Interviewer: A phenylalanine in a loop marks this site on BgtE-20048, a protein from Blumeria graminis.

The target sequence is: MKFLSAASTAALAGLLLLVPTAHGASYFKCSEDQNFAISALDRLIHYCDVNIAKSGDPVGPDGKACKTNRWRQFTPRGSSVEYILQLIDIAPFFRIYEKSYKDYHLNPDGTWELCPYHNDT

The starting minibinder is: ELEEMLRAVEEEMGEDFKKPPFPFFGEMARDRIRRVGEEIEGASPEERRRRLAELRRHLAEMVRMYKEIKAGR

Structure prediction before any mutation:
């Protein structure tokens, strides 16, 4: 039996011992009570593709286009809002933007505003 | 080696790591490991250790995030 194999497994298992599963305190907080829980992103991630990114979208951390999903949905307060999900290589590995028209007179096409990430453990 | 880290991450996530939508985690991990390997080439032993510790933390966060998504029911 090789000690090194056992030691490697134990070390990584220690890192991953957290496998079960604090539910579900991580989320992106957008305007109008629209939250996107990390645990609910599976479907949205499925549709992310670099070919969906287009000019005017937020760029990734390296200045390049990201795998992107774009959709529109109603907020709990009833507004129809456009969103972007980006997949990035910096924890927490996702960004969500909402399109804002707060400055409509300066930016009639709207601006992408980052929804803050919250990890409420 | 750095390839051992990638293998350990993929093994821990199991078959789901290779199924949509999670292949992007594999791509990101592989690219990050390669890039770190290039960055530590010729680096001092202290810088090498620091970069590798950061990489381990990054990969552990990636696995934790993957598991939070999978636990979403």

How do they meet?

Designer: That phenylalanine, target F93, touches binder F25 in helix 2 and H58, E61, M62 and M65 in helix 3. The target also offers nonpolar I38, I45, L87 and F94, and acidic D42 and D89. All structures and binding outcomes here are predicted, not measured.

Interviewer: Take the binder mutant F24D+A60I+I69E. F24 touches target I45 and L87, I69 touches target I38, D42 and F94, and A60 has no steady partner.

Designer: It is predicted to bind far worse than the start, with no reliable placement. Putting charges against nonpolar surface is a likely cause, though the substitutions aren't separated.

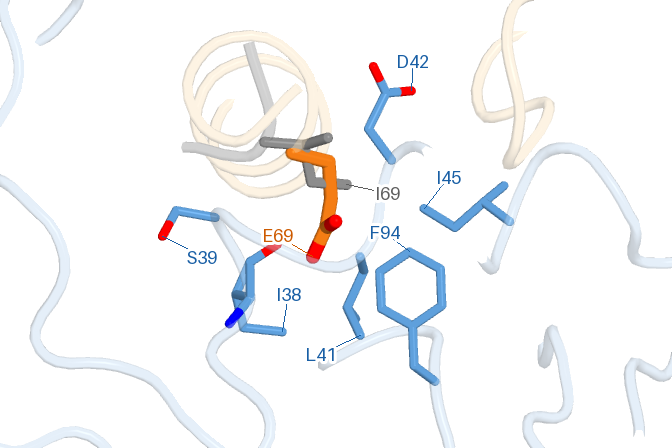
I69E overlaid on the earlier pose, with the old side chain gray, the new one orange, and target residues including I38, D42 and F94 blue. Only one of the repeated predictions is pictured each time, with dashes for its possible hydrogen bonds; only those that persist from model to model count as bonds in the text.

Interviewer: What about F24Y+M65R? F24 rests on target I45 and L87, and M65 on I38, P92, F93 and F94.

Designer: Predicted binding is weaker, and the pose is uncertain. Both substitutions add polarity where the target probably prefers hydrocarbon.

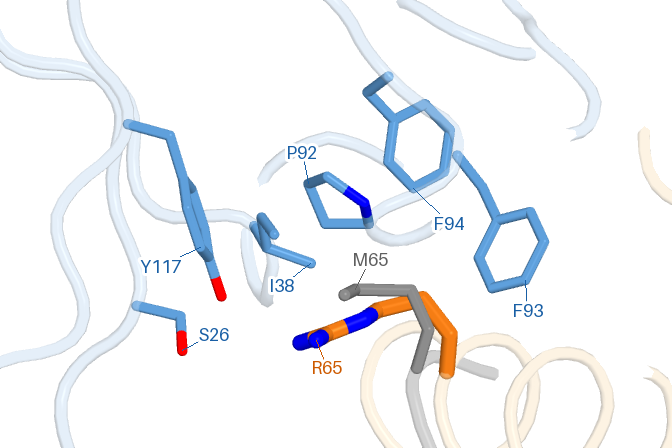
M65R beside target I38, P92, F93 and F94.

Interviewer: And I69Y alone, where isoleucine meets target I38, D42 and F94?

Designer: That is predicted to be strongly deleterious. No convincing complex emerges, perhaps because tyrosine is too bulky or polar for this spot.

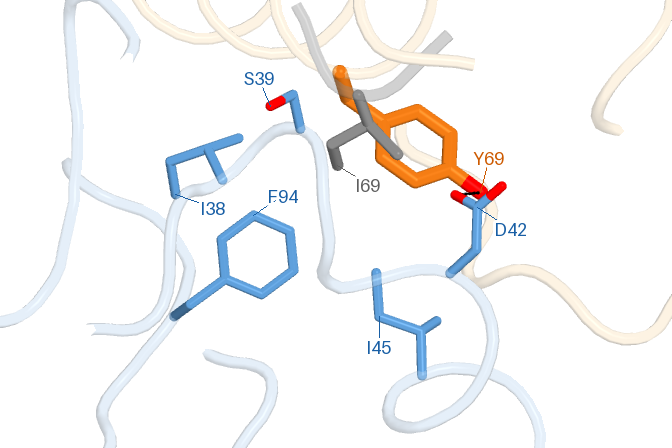
I69Y with target I38, D42, I45 and F94.

Interviewer: F24I+I69K changes the residue on target I45 and L87, and the one on I38, D42 and F94.

Designer: It is a far poorer predicted binder, without a dependable pose. Every replacement of I69 so far has fared badly, suggesting a need for compact, nonpolar packing, although F24I may contribute.

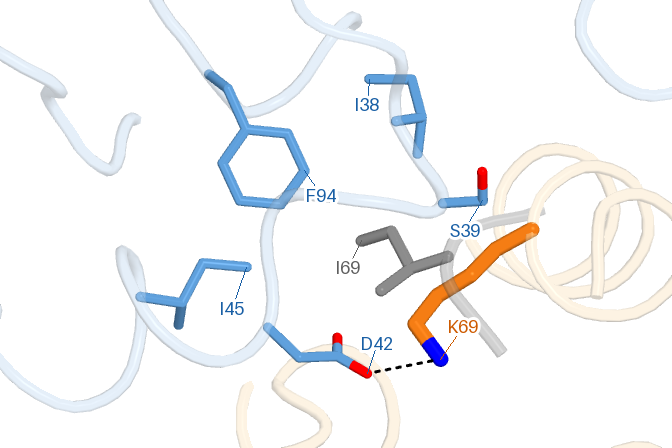
I69K near target I38, D42 and F94.

Interviewer: What does H58Y do? The histidine hydrogen-bonds to target D89 and lies against D89 and F93.

Designer: It is predicted to be beneficial, and this mutant becomes the running best. Tyrosine stays on F93 and hydrogen-bonds to the D89 backbone, while binder M28 gains contact with F93. Its longer reach plausibly suits that backbone bond.

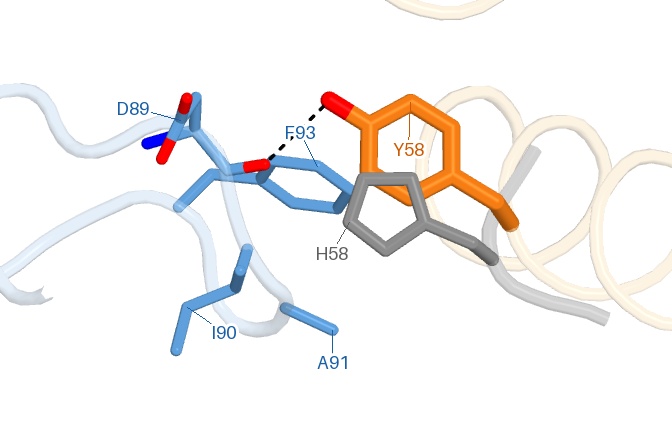
H58Y alongside target D89 and F93.

Interviewer: From there, Y58W+M62W replaces that tyrosine and a methionine touching target F93.

Designer: The pair is predicted to bind worse. W58 keeps the tyrosine's contacts, but W62 only grazes F93. Binder M28 and R32 lose target D89, and I69 loses target D42. Two large rings may crowd the interface.

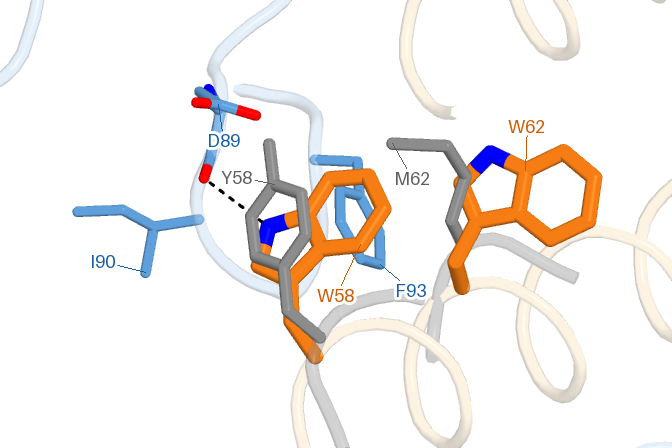
Y58W+M62W around target D89, I90 and F93.

Interviewer: How about M65V+R73Q? M65 sits on target I38, P92, F93 and F94, and terminal R73 forms a salt bridge with target D42.

Designer: Predicted binding is stronger, so both join H58Y. Valine keeps the same partners, and glutamine hydrogen-bonds to D42. A less flexible side chain may fill the patch at lower entropic cost, but either substitution could be responsible.

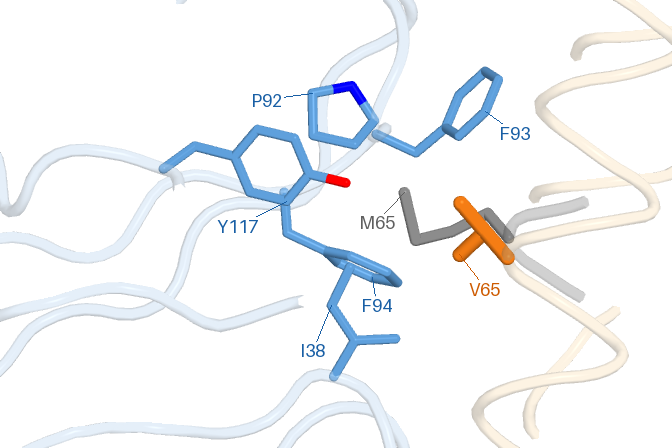
M65V against target I38, P92, F93 and F94.

Interviewer: In L6I+E68R, L6 in helix 1 has no steady target contact. E68 touches target G24, S26, I38 and S39, hydrogen-bonding to S26 and the A25 and S26 backbone.

Designer: This mutant is predicted to bind far worse. I6 stays uninvolved, R68 merely brushes the target, and the binder shifts. Its R64 loses bonds to target S26 and Y117, and V65 loses target F94. Arginine probably cannot replace glutamate as a hydrogen-bond acceptor.

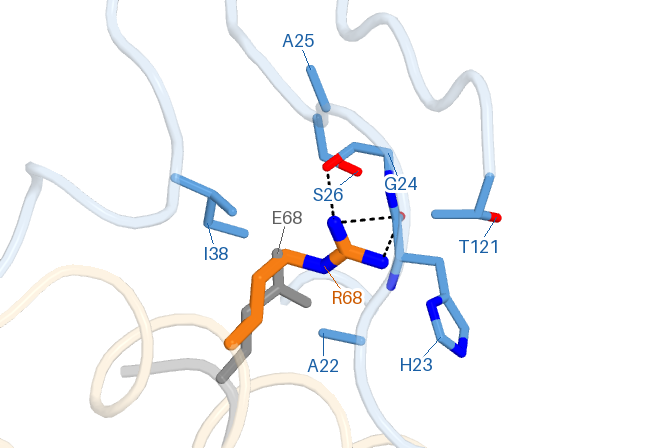
E68R near target G24, A25, S26 and I38.

Interviewer: And R35V+R64K? R35 pairs with the charge of target D89, while R64 hydrogen-bonds to target S26 and Y117.

Designer: Together they are predicted to be deleterious. The pose moves, V35 has no lasting partner, and K64 just skims target N119. Losing either arginine's polar contacts could explain it.

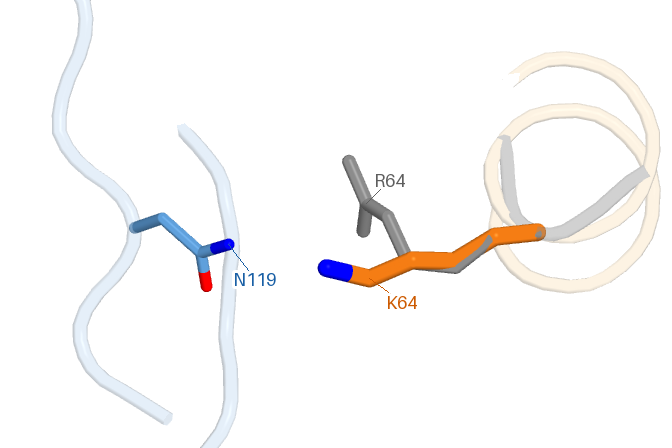
R64K near target N119, with the old binder overlaid on the new pose.

Interviewer: Consider M5L+F24V+G72S. M5 has no steady contact, F24 now touches target I45, L87 and F94, and G72 grazes target S39.

Designer: Predicted binding is much weaker. V24 retains only L87, L5 brushes target L12, and S72 bonds to the S39 backbone. Binder Y58 loses its backbone bond, and Q73 its packing on target D42. Valine may be too small, though its effect isn't isolated.

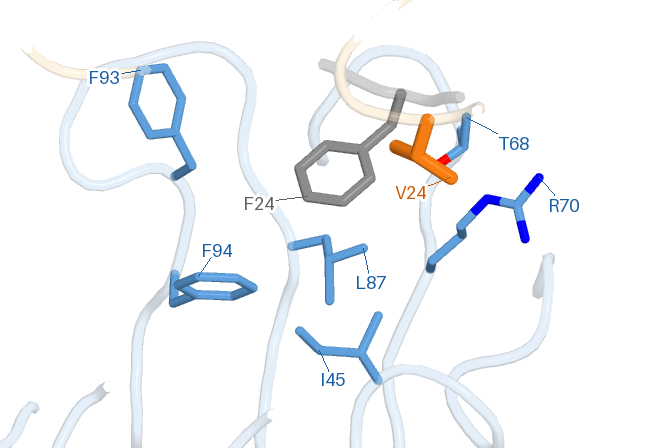
F24V with target I45, L87 and F94.

Interviewer: What of E4K+Y58I? E4 has no regular partner, while Y58 touches target D89 and F93 and bonds to the D89 backbone.

Designer: It is a poorer predicted binder. K4 remains uninvolved, I58 keeps only F93, and binder R64 loses its hydrogen bonds. The missing tyrosine hydroxyl is a plausible cause.

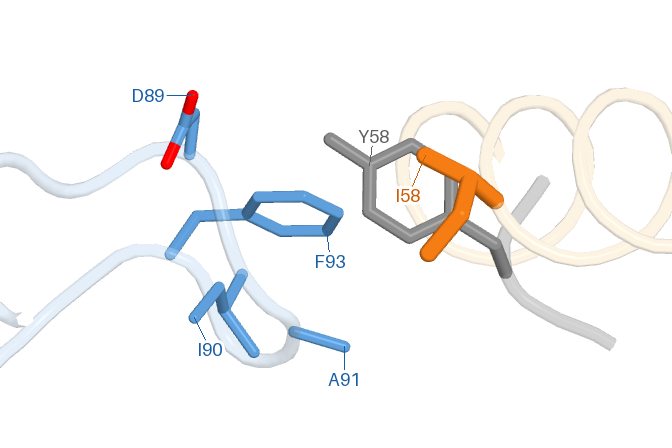
Y58I beside target D89 and F93.

Interviewer: F22L+P23N+M28F lies in helix 2. Neither F22 nor P23 steadily touches the target, and M28 contacts target D89 and F93.

Designer: It is predicted to bind far better, and all three enter the running best. L22 reaches target I45, F28 covers target L87, I88 and D89, and N23 makes no steady contact. Target I45 gains binder I69 and loses P21, while E68 and I69 give up packing on target S26 and I38, respectively. Better nonpolar coverage may explain the gain, but no single substitution can take the credit.

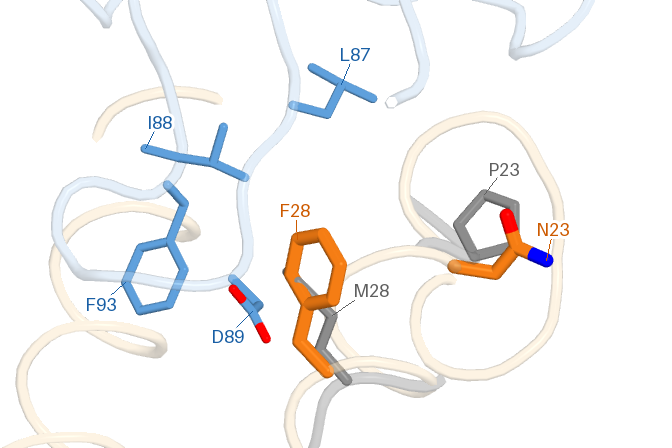
M28F+P23N with target L87, I88, D89 and F93.

Interviewer: Then L22I+Y58I, changing the leucine on target I45 and the tyrosine on target D89 and F93?

Designer: That is predicted to be highly deleterious. Both I22 and binder I69 lose I45, and I58 scarcely reaches F93. Both mutants carrying Y58I suffer, which points to the tyrosine, though side-chain shape at 22 may matter too.

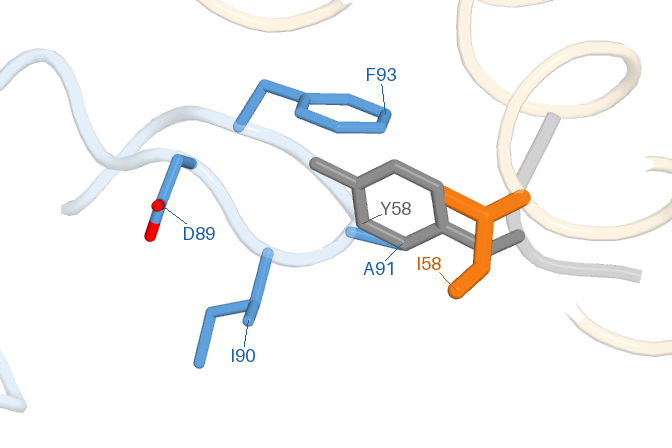
Y58I near target D89, I90, A91 and F93.

Interviewer: What happens with P21H? This loop proline now rests against target H46.

Designer: It is predicted to bind worse. Histidine hydrogen-bonds to target D42 and H46 and touches I45, but the binder shifts, its I69 gaining D42 and L22 losing I45. The new bonds may not repay the disturbed packing.

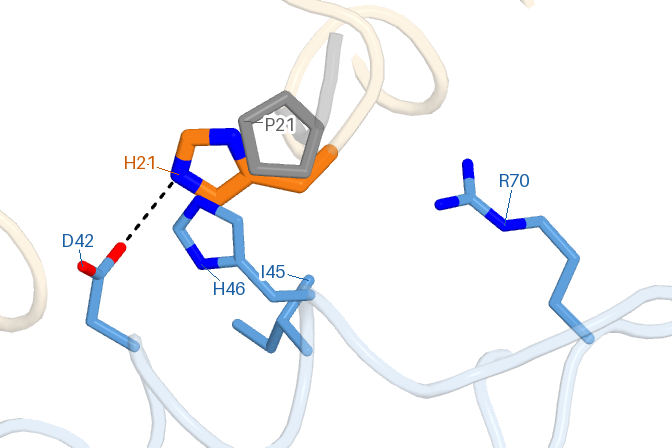
P21H with target D42, I45 and H46, the old binder overlaid on the new pose.

Interviewer: And F28S+E68H? F28 covers target L87, I88 and D89, while E68 touches target G24 and I38 and hydrogen-bonds to S26.

Designer: Predicted binding is far weaker, with no trustworthy placement. Losing the ring, the carboxylate or both probably removes important anchoring.

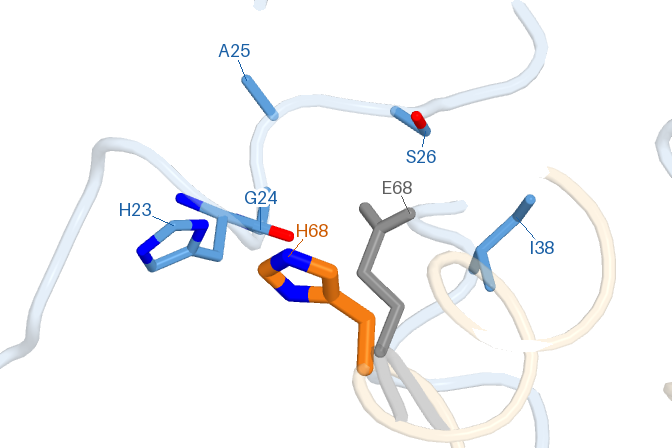
E68H overlaid on the earlier pose, near target G24, S26 and I38.

Interviewer: In P21E+F28K+M62I, the old residues touch target H46, the L87 to D89 stretch, and F93, respectively.

Designer: It is a much poorer predicted binder. E21 has no steady partner, K28 forms a salt bridge with D89, and I62 keeps F93. The shifted pose adds some contacts but separates binder L22 from target I45 and F24 from target F94, and breaks R32's bond to the D89 backbone. A salt bridge may be a poor trade for aromatic packing.

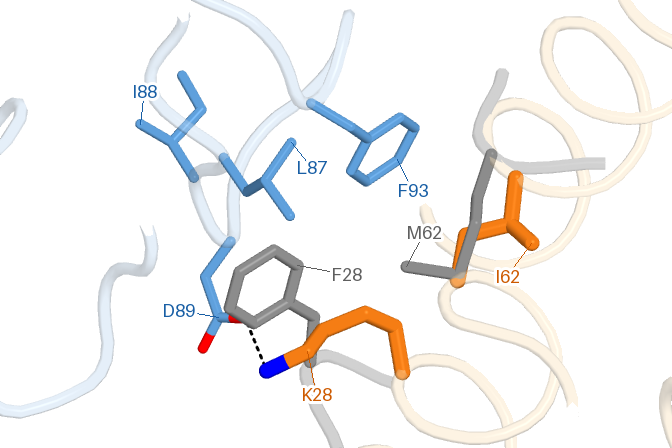
F28K+M62I beside target L87, I88, D89 and F93.

Interviewer: How does F24R+F25L+R35E fare? F24 touches target L87 and F94, F25 touches target F93, and R35 pairs with target D89.

Designer: It is predicted to bind much worse. In an altered pose, R24 keeps only L87, L25 keeps F93, and E35 loses D89, although binder P21 and I69 gain target I45 and D42. Charge on the nonpolar patch and repulsion from D89 could both contribute.

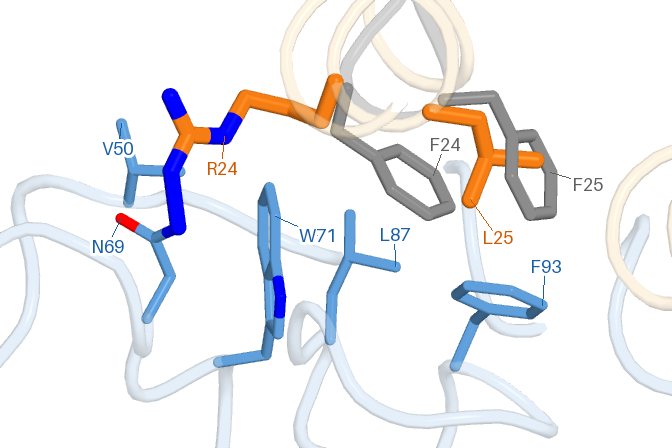
F24R+F25L with target W71, L87 and F93, the old binder overlaid on the new pose.

Interviewer: Which design is best overall?

Designer: F22L+P23N+M28F+H58Y+M65V+R73Q, a far better predicted binder than the start, with a confidently modelled interface.

Its sequence is: ELEEMLRAVEEEMGEDFKKPPLNFFGEFARDRIRRVGEEIEGASPEERRRRLAELRRYLAEMVRVYKEIKAGQ

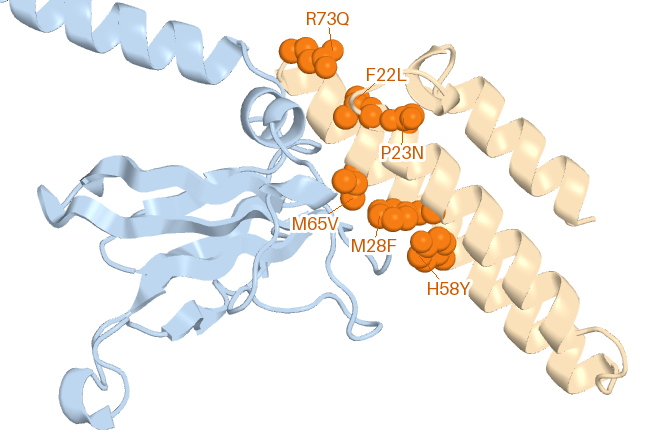
The final complex, with the target pale blue, the binder pale orange and the substituted side chains as orange spheres.

Interviewer: What does this target want from a binder?

Designer: The predictions favor a nonpolar center built from helices 2 and 3. Aromatic F24 and F28 cover target L87 and nearby residues, F25 and M62 meet target F93, L22 and I69 meet target I45, and compact V65 sits on target I38, P92, F93 and F94.

Around it, they favor matched polar groups: binder Y58 and R32 bonding to the target D89 backbone, R35 pairing with its charge, E68 bonding to target S26, and Q73 to target D42.

They argue against charge at binder positions 24, 28, 65 and 69, tyrosine at 69, paired tryptophans at 58 and 62, and new polar bonds that cost existing packing. Most of these preferences come from combined substitutions, so the evidence is clearest for P21, Y58 and I69.